# Editing an antibody Fv against a DUF1883 protein

The target is a DUF1883 domain-containing protein from Gammaproteobacteria: MKFTHYDLGILIKNQVVEVSLSGNAANVYLMESRHFQEYKKARKRFGIGGLMMHTPVRLIVPHSGHWLVTLDFGGFIGKVDSNVKVYPANTSIEL

The starting binder was an antibody Fv: VH: DVQLQESGPSLVKPSQTLSLTCSVTGDSKDIRVWSWIRKFPGNRLEYMGYVSYDGYTYYNPSLKSRISITRDTSKNQYYLDLNSVTTEDTATYYCANIDFDYWGQGTLVTVSA VL: DIVLTQSPATLSVTPGNSVSLSCRASQSVYNQLHWYQQKSHESPRLLIKFASESVSGIPSRFSGSGSGTDFTLSINSVETEDFGMYFCQQILKYPYTFGGGTKLEIK

Backbone model:
């Protein structure tokens, strides 16, 4: 039931969503706003992502639209500090 | 593929509301955000704003309280309302997707007493 | 707002020659810049996306280069169908903004 989310607004195709985690591993998903209701209600994770143990995680926006990032522990007790950055489409984000 | 077509009046009087419709046909299910752009006499282009399929909007601050962009997803139509027009709102109005690879043909709106 | 300054305002060219059109941004837009062609009584046509990416259906004589604040659209061996207006657009920040355009005309 407990989760963290970031409403990223309108993103364009090929923008890069970078999620940084500190603490426990978490389920991290980039999902379209139309699927967020099912995530809240039934924890259905329609989108891009999975269980993430390594940070940062980079998720590519597959088409322009309204996107969110969700983080949860799948019903386990855990703690994570998170940060989300969005980079322009079709840019290199390597340091 | 995807086609966009603007429709509405070609002549509007000052102080009235300019209302335009963007009708979208073809396979548009992957296009979720729709923009309005206008081109003034003298070739100046202005991005006016967008509406998403679930109703989120952005409006250019230059137009702020005068502009409204709405949609009817069951008709696949997207609407522009611009209130309190002046002769300076005379322009060709276009709809486009947010990626700008699909544009309507444009419709000239003249604001004249 | 990010200002885009296009130069020259008008460029006269004999068909068969090559040209370069300039777009300069008031602040860095990275590669977040598109180029458009617009002929009389037509809608804008996307030519180049993200500064240098090709667009399907656009002749290979069109190419783009640059990043940050200085961008160039190149037309190799201009054809008579290429005459018209050319615009750059930044898509980094809302409101998206356009340059003032370059008119390409026959010499």
């Amino acid at each position: 039931m407990k989760f963290t989310h970031y409403d990223l607004g309108i993103l364009i195709k090929n923008q890069v969503v970078e999620v940084s985690l500190s603490g426990n591993a978490a389920n991290v998903y980039l999902m379209e706003s139309r699927h967020f209701q099912e995530y809240k209600k039934a924890r259905k994770r329609f989108g891009i992502g999975g269980l993430m143990m390594h940070t940062p995680v980079r998720l590519i926006v597959p088409h322009s639209g309204h996107w969110l990032v969700t983080l949860d522990f799948g019903g386990f007790i855990g703690k994570v500090d998170s940060n989300v950055k969005v980079y322009p489409a079709n840019t290199s984000i390597e340091l | 593929d995807v086609q966009l077509q603007e429709s509405g009046p070609s002549l509007v009087k000052p102080s009235q509301t300019l209302s335009l419709t963007c009708s979208v046909t073809g396979d548009s299910k992957d296009i979720r955000v729709w923009s309005w752009i206008r081109k003034f006499p003298g070739n100046r282009l202005e991005y006016m704003g967008y509406v998403s399929y679930d109703g989120y909007t952005y409006y250019n601050p230059s137009l702020k309280s005068r502009i409204s962009i709405t949609r009817d997803t069951s008709k696949n139509q997207y609407y522009l309302d611009l209130n309190s027009v002046t002769t300076e709102d005379t322009a060709t109005y276009y709809c486009a997707n947010i990626d700008f690879d699909y544009w309507g043909q444009g419709t000239l709106v003249t604001v004249s007493a | 707002d990010i200002v885009l300054t296009q130069s020259p305002a008008t460029l006269s060219v004999t068909p068969g020659n090559s040209v370069s059109l300039s777009c300069r941004a008031s602040q860095s837009v990275y590669n977040q810049l598109h180029w458009y062609q617009q002929k009389s009584h037509e809608s804008p046509r996307l030519l180049i996306k993200f500064a240098s990416e090709s667009v399907s259906g656009i002749p290979s004589r069109f190419s783009g280069s640059g990043s940050g604040t200085d961008f160039t659209l190149s037309i190799n061996s201009v054809e008579t169908e290429d005459f018209g207006m050319y615009f750059c657009q930044q898509i980094l920040k809302y409101p998206y903004t356009f340059g003032g355009g370059t008119k390409l005309e026959i010499k």

The site spans the target's strand residues G9, I10, E32, G65 and H66, helical S33 and R34, and loop residues I12, H63, S64 and P88 through T91. VL faced that last stretch, and VH covered the rest. Numbering is sequential along each chain, not by an antibody scheme. Every structure and binding outcome here was computed, not measured.

## 1. VH R32K/Y53R

R32, in CDR-H1, formed a salt bridge with target E32 and lay against H63, near the like-charged R34. Y53, in CDR-H2, had no steady contact. Predicted affinity after R32K/Y53R stood far below the starting design's, with no reliable pose. Lysine may not reproduce arginine's reach, or the added positive charge may be unwelcome; the pair cannot separate these.

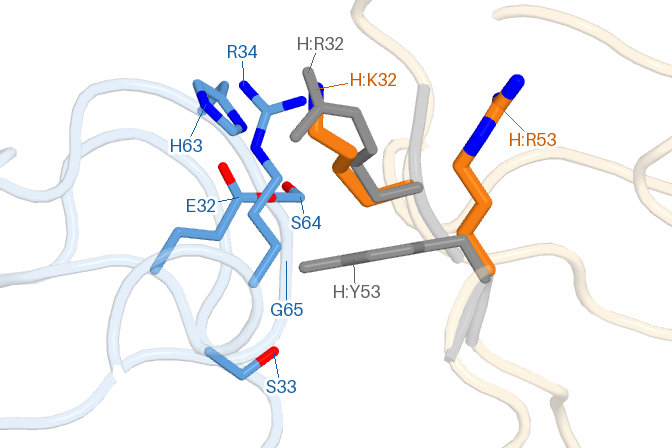
VH R32K/Y53R on the earlier pose near target E32, R34 and H63, with old side chains gray, new ones orange and target residues blue. Dashes in these pictures mark polar contacts in a single prediction; the text counts only contacts that most of the models share.

## 2. VH Y50I/S52I

In CDR-H2, Y50 rested on target I10, which S52 only grazed. Together, the edits appeared to disfavor binding strongly in the model, which found no convincing pose. Isoleucine suits a greasy partner in principle, but its branched shape may fit poorly at either position.

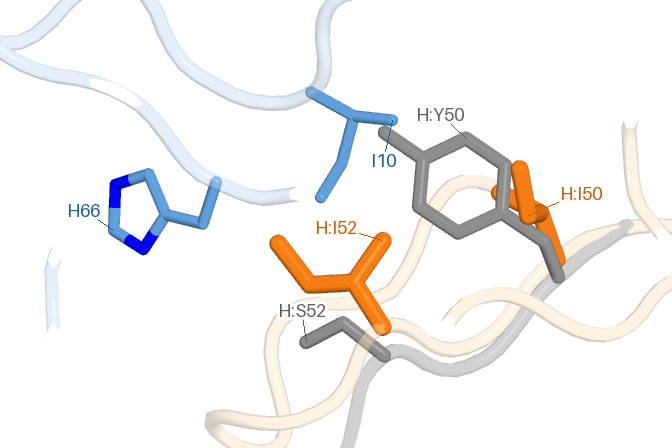
VH Y50I/S52I on the earlier pose, with target I10 and H66.

## 3. VH Y53F/D54I

Y53 had no regular partner, while D54 hydrogen-bonded to target S33. Predicted binding after Y53F/D54I was much weaker, and placement became uncertain. Isoleucine's side chain cannot hydrogen-bond, making D54I the natural suspect, though it was not tested alone.

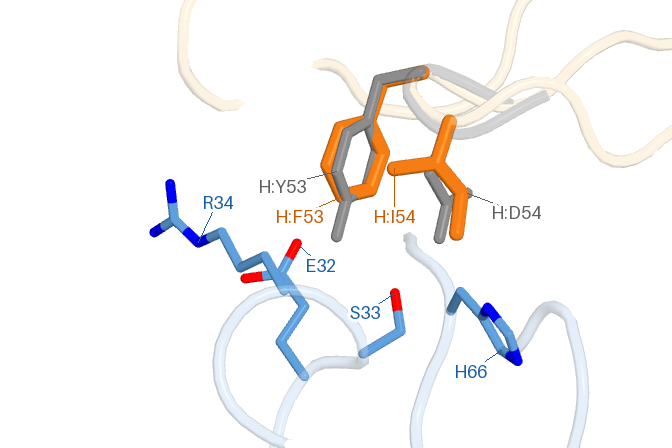
VH Y53F/D54I on the earlier pose, with target S33 and H66.

## 4. VH S52A/Y56M

S52 brushed target I10, and Y56, also in CDR-H2, packed against H66. For predicted binding, S52A/Y56M was beneficial, and this mutant became the best design so far. A52 still only brushed I10, but M56 reached G9 and I10 as well as H66, and D54 now leaned on H66. Flexible methionine may follow this surface better than a rigid ring, although either edit could deserve the credit.

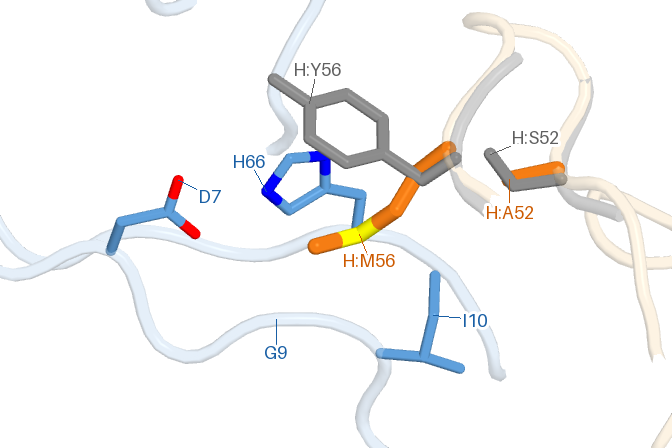
VH S52A/Y56M with target G9, I10 and H66.

## 5. VH K29E

K29, in CDR-H1, made no steady contact with the target. Per the model, K29E probably boosted affinity, and it was carried forward. E29 made no steady contact either, so contacts do not explain the gain. Longer-range electrostatics is one possibility.

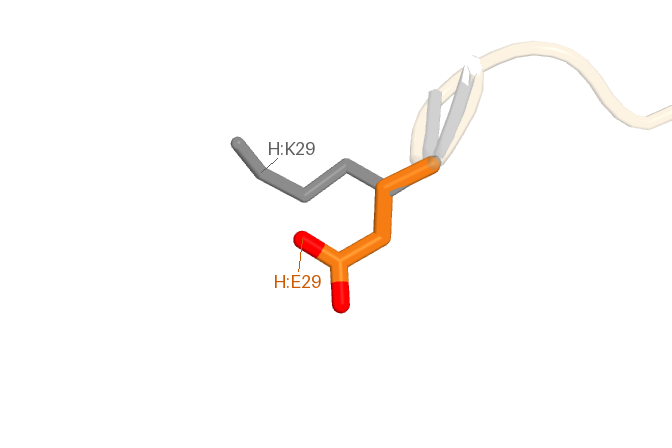
VH K29E, with no target residue close enough to draw.

## 6. VH D54P

By now D54 hydrogen-bonded to both target S33 and H66, and packed against the latter. Computed affinity after D54P fell far below that of the best design so far, without a dependable pose. Proline removes the carboxylate and constrains the backbone, and either could unsettle this loop.

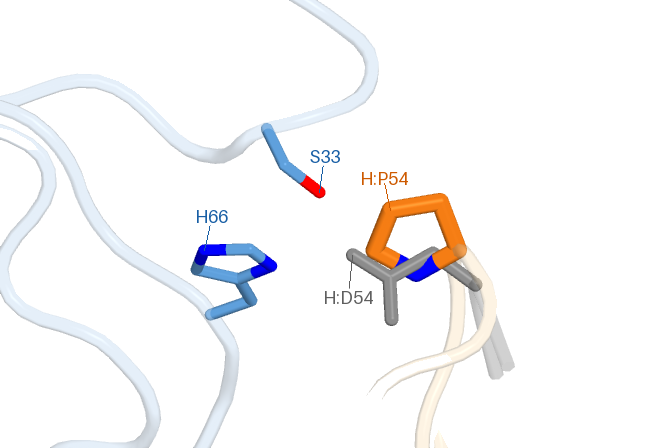
VH D54P on the earlier pose, with target S33 and H66.

## 7. VH A52L

A52 made only glancing contact with target I10. On its own, A52L appeared to disfavor binding heavily in the prediction, leaving no trustworthy pose. Serine and alanine were accommodated here, while leucine and the earlier isoleucine-containing pair were not, suggesting little spare room.

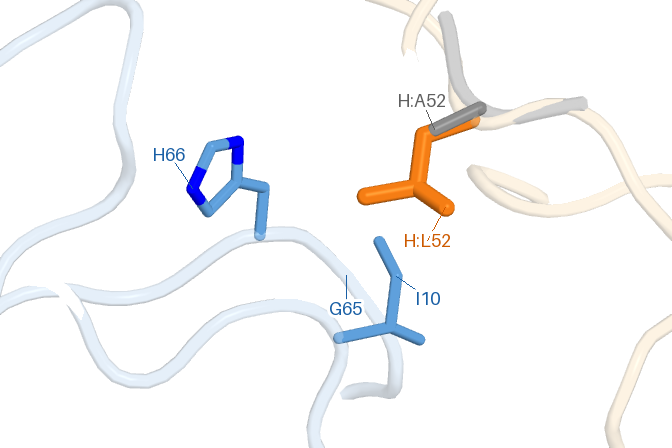
VH A52L on the earlier pose, with target I10, G65 and H66.

## 8. VH R32F/VL Y96S

VH R32 held its salt bridge to target E32 and lay against H63 and G65. VL Y96, in CDR-L3, skimmed I12. Modelled binding after the two edits was weaker. F32 packed against target R34 and H63, S96 had no steady contact, and VL F50 replaced VH I98 against I12. The lost salt bridge is a plausible cause, but the VL edit may have contributed.

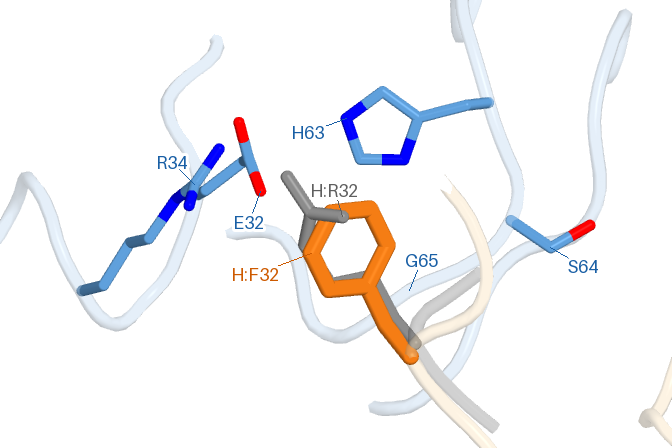
VH R32F with target E32, R34 and H63.

## 9. VL Q32E

Q32, in CDR-L1, sat on target P88 and hydrogen-bonded to the backbone of A89. For predicted binding, Q32E was severely detrimental, and no clear pose emerged. Glutamate keeps the shape but cannot donate a hydrogen bond, which would matter if the partner is a backbone carbonyl.

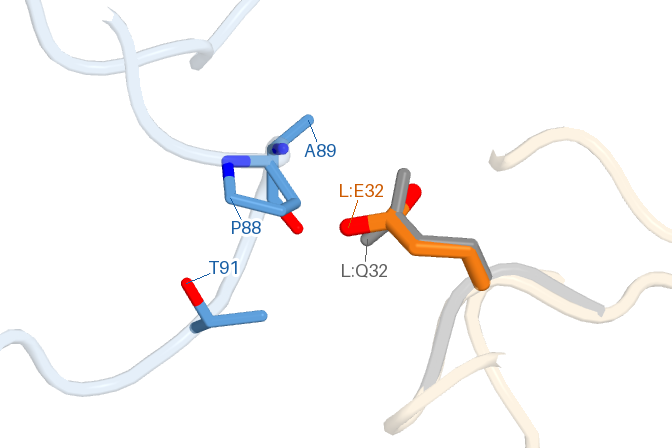
VL Q32E on the earlier pose, with target P88 and A89.

## 10. VH V33I

V33, in CDR-H1, packed against target I10. According to the model, V33I probably lowered affinity a great deal. The pose shifted, I33 met target S64 instead, and VH R32 lost both its salt bridge and its contact with H63. One extra carbon was apparently too much for a snug fit.

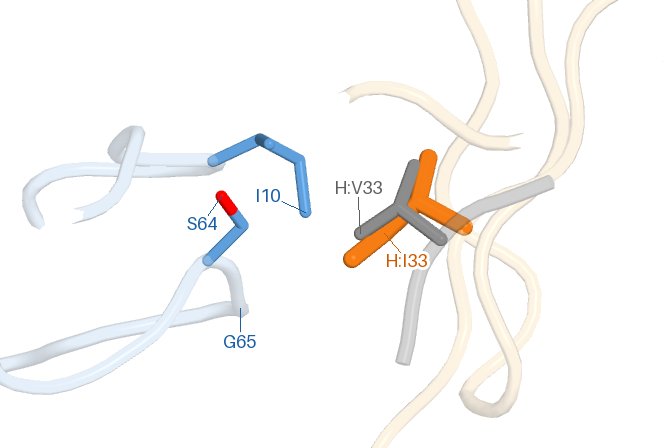
VH V33I with target I10, S64 and G65.

## 11. VH D54Q

D54 supplied hydrogen bonds to target S33 and H66. Expected affinity after D54Q stood far below that of the best design so far, and the pose was unresolved. Glutamine can hydrogen-bond but is longer and neutral. Alongside the proline and isoleucine mutants, this suggests a need for aspartate's short reach, its charge, or both.

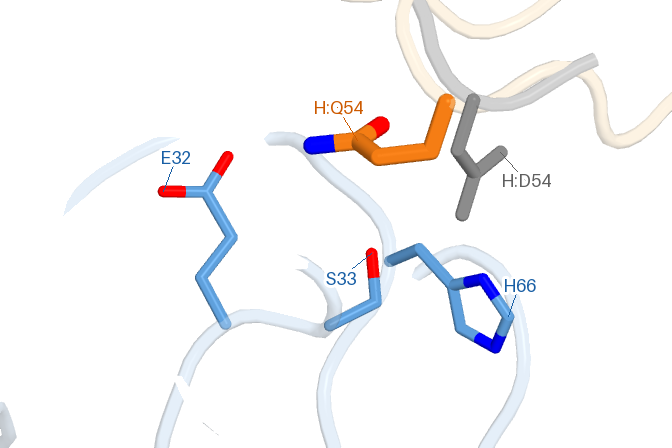
VH D54Q on the earlier pose, with target S33 and H66.

## 12. VH V33A

This edit shortened the valine lying against target I10. Taken alone, V33A appeared to disfavor computed binding strongly. The Fv adopted a different pose, with A33 just grazing target A89 and N90. Valine's methyl groups may help locate VH on I10.

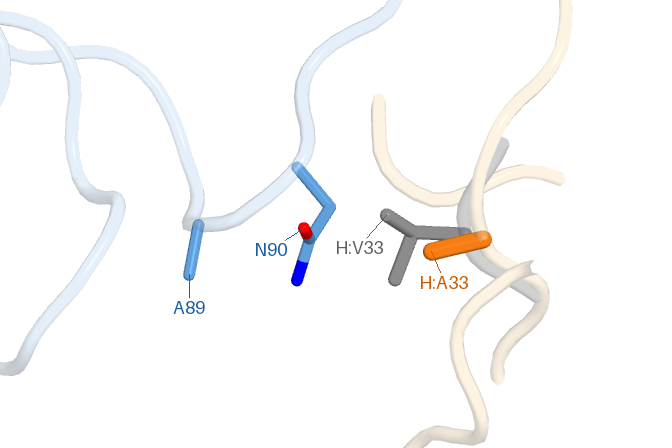
VH V33A with target A89 and N90, the old binder laid onto the new pose.

## 13. VL N31H

N31, in CDR-L1, hydrogen-bonded to the backbone of target N90. Predicted binding after N31H was far weaker, with no credible placement. Histidine is also polar, but its bulkier ring may not meet the backbone at the same distance and angle.

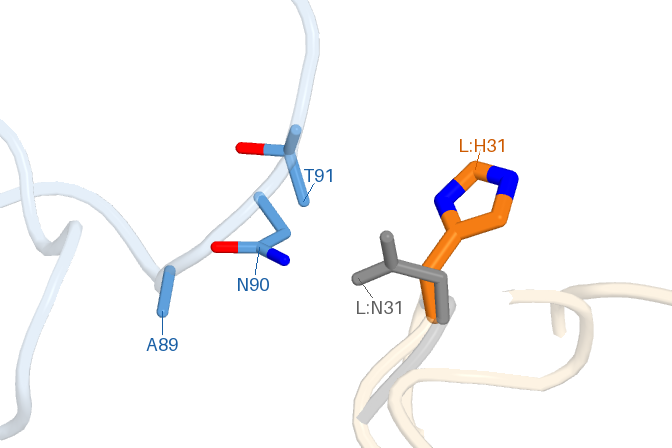
VL N31H on the earlier pose, with target A89, N90 and T91.

## 14. VL Q32N

Q32 contacted target P88 and the A89 backbone. For modelled binding, Q32N was highly detrimental, and the pose could not be pinned down. Asparagine keeps the amide but is a carbon shorter. With Q32E, this implies that both length and amide chemistry matter.

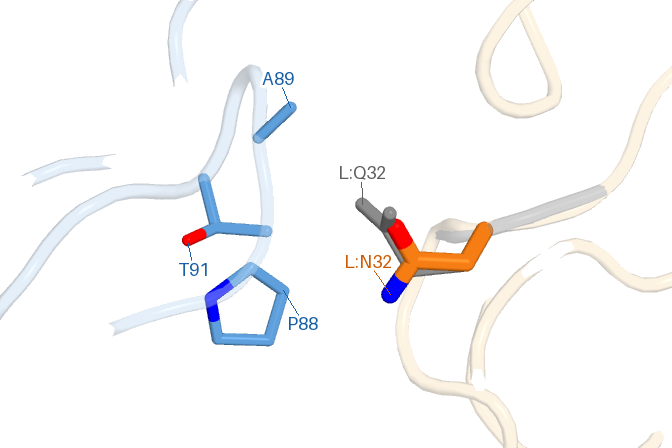
VL Q32N on the earlier pose, with target P88 and A89.

## 15. VL Y96H

Y96 touched target I12 only lightly. Per the model, Y96H probably left affinity about the same, and it was not kept. H96 had no steady contact, while VL F50 picked up I12. The tyrosine's contact thus seems dispensable, which points tentatively to VH R32F as the costlier edit in mutant 8.

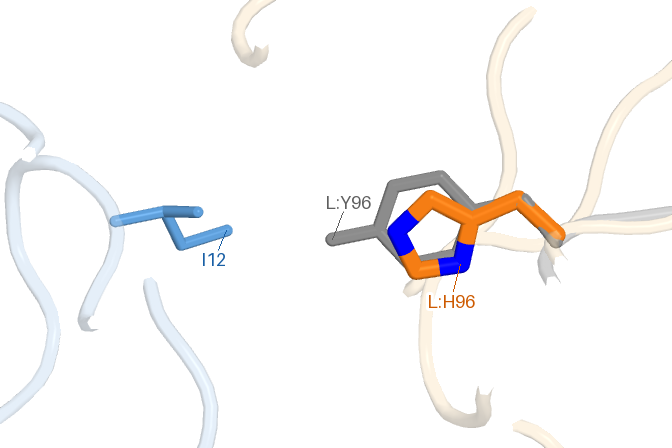
VL Y96H with target I12.

## 16. VH Y53D

Y53 still had no steady partner on the target. Predicted affinity after Y53D rose above that of the best design so far, and the edit was kept. D53 made no steady contact itself, but VH D30 now packed against target H63. As with K29E, the edit made VH more negative, so charge or a subtle loop adjustment may be responsible.

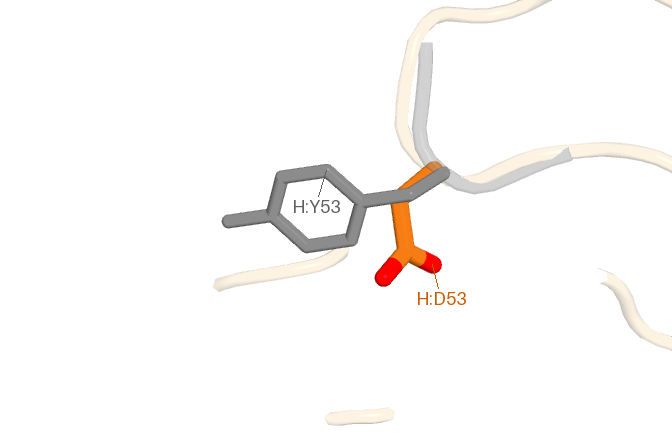
VH Y53D, with no target residue close enough to draw.

## 17. VH Y50F

Y50 lay against target I10. By itself, Y50F appeared to disfavor binding sharply in the model, which gave no reliable pose. Only a hydroxyl was removed, and packing on I10 does not explain why it mattered. It might help organize the Fv's own loops.

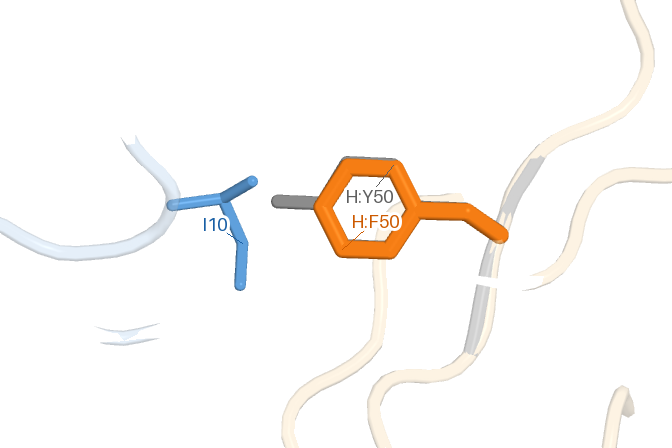
VH Y50F on the earlier pose, with target I10.

## 18. VH V33S

V33 provided nonpolar packing against target I10. Computed binding after V33S was much weaker. The serine scarcely reached I10, and VH I98 lost its contact with I12. With larger, smaller and polar replacements all faring badly, valine seems closely matched to this spot.

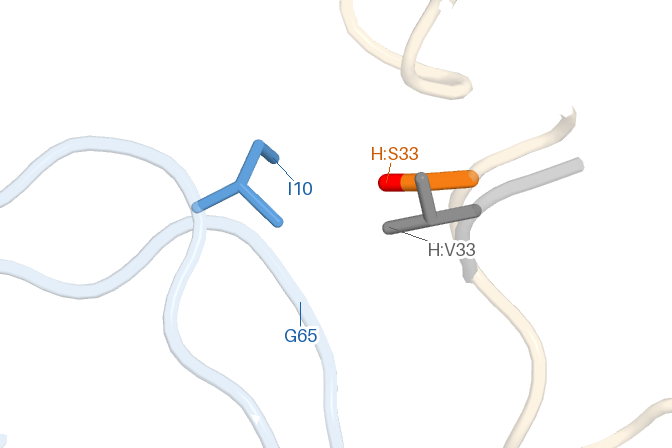
VH V33S with target I10 and G65.

## What this target wants

The best design overall was mutant 16, carrying VH K29E/S52A/Y53D/Y56M with VL unchanged. Its predicted binding was far better than the start's, and its interface was modelled confidently.

Its sequence: VH: DVQLQESGPSLVKPSQTLSLTCSVTGDSEDIRVWSWIRKFPGNRLEYMGYVADDGMTYYNPSLKSRISITRDTSKNQYYLDLNSVTTEDTATYYCANIDFDYWGQGTLVTVSA VL: DIVLTQSPATLSVTPGNSVSLSCRASQSVYNQLHWYQQKSHESPRLLIKFASESVSGIPSRFSGSGSGTDFTLSINSVETEDFGMYFCQQILKYPYTFGGGTKLEIK

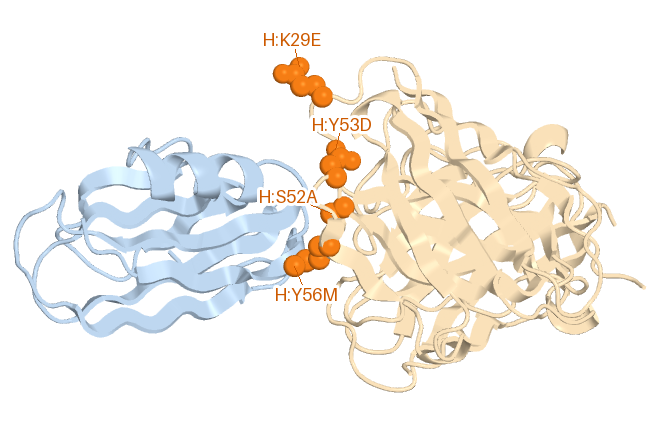
The final complex, with the target pale blue, the binder pale orange and side chains that differ from the start as orange spheres.

The predictions favor closely fitted packing around target I10: valine at VH 33, tyrosine at VH 50, a small residue at VH 52 and methionine at VH 56, the last supported only in combination with S52A. They also favor specific polar partners: VH R32 for target E32, VH D54 for S33 and H66, and the amides of VL N31 and Q32 for the N90 and A89 backbone.

The remaining contacts were never edited directly: VH D30 on target H63, VH I98 on I12, VH D99 with S64, and VL F50 and E53 around N90.

Acidic residues were favored at VH 29 and 53, just outside the contact surface. The predictions argue against bulk at VH 52 and against assuming that conservative swaps are safe, since VH V33I and Y50F and VL Q32N and Q32E all cost heavily.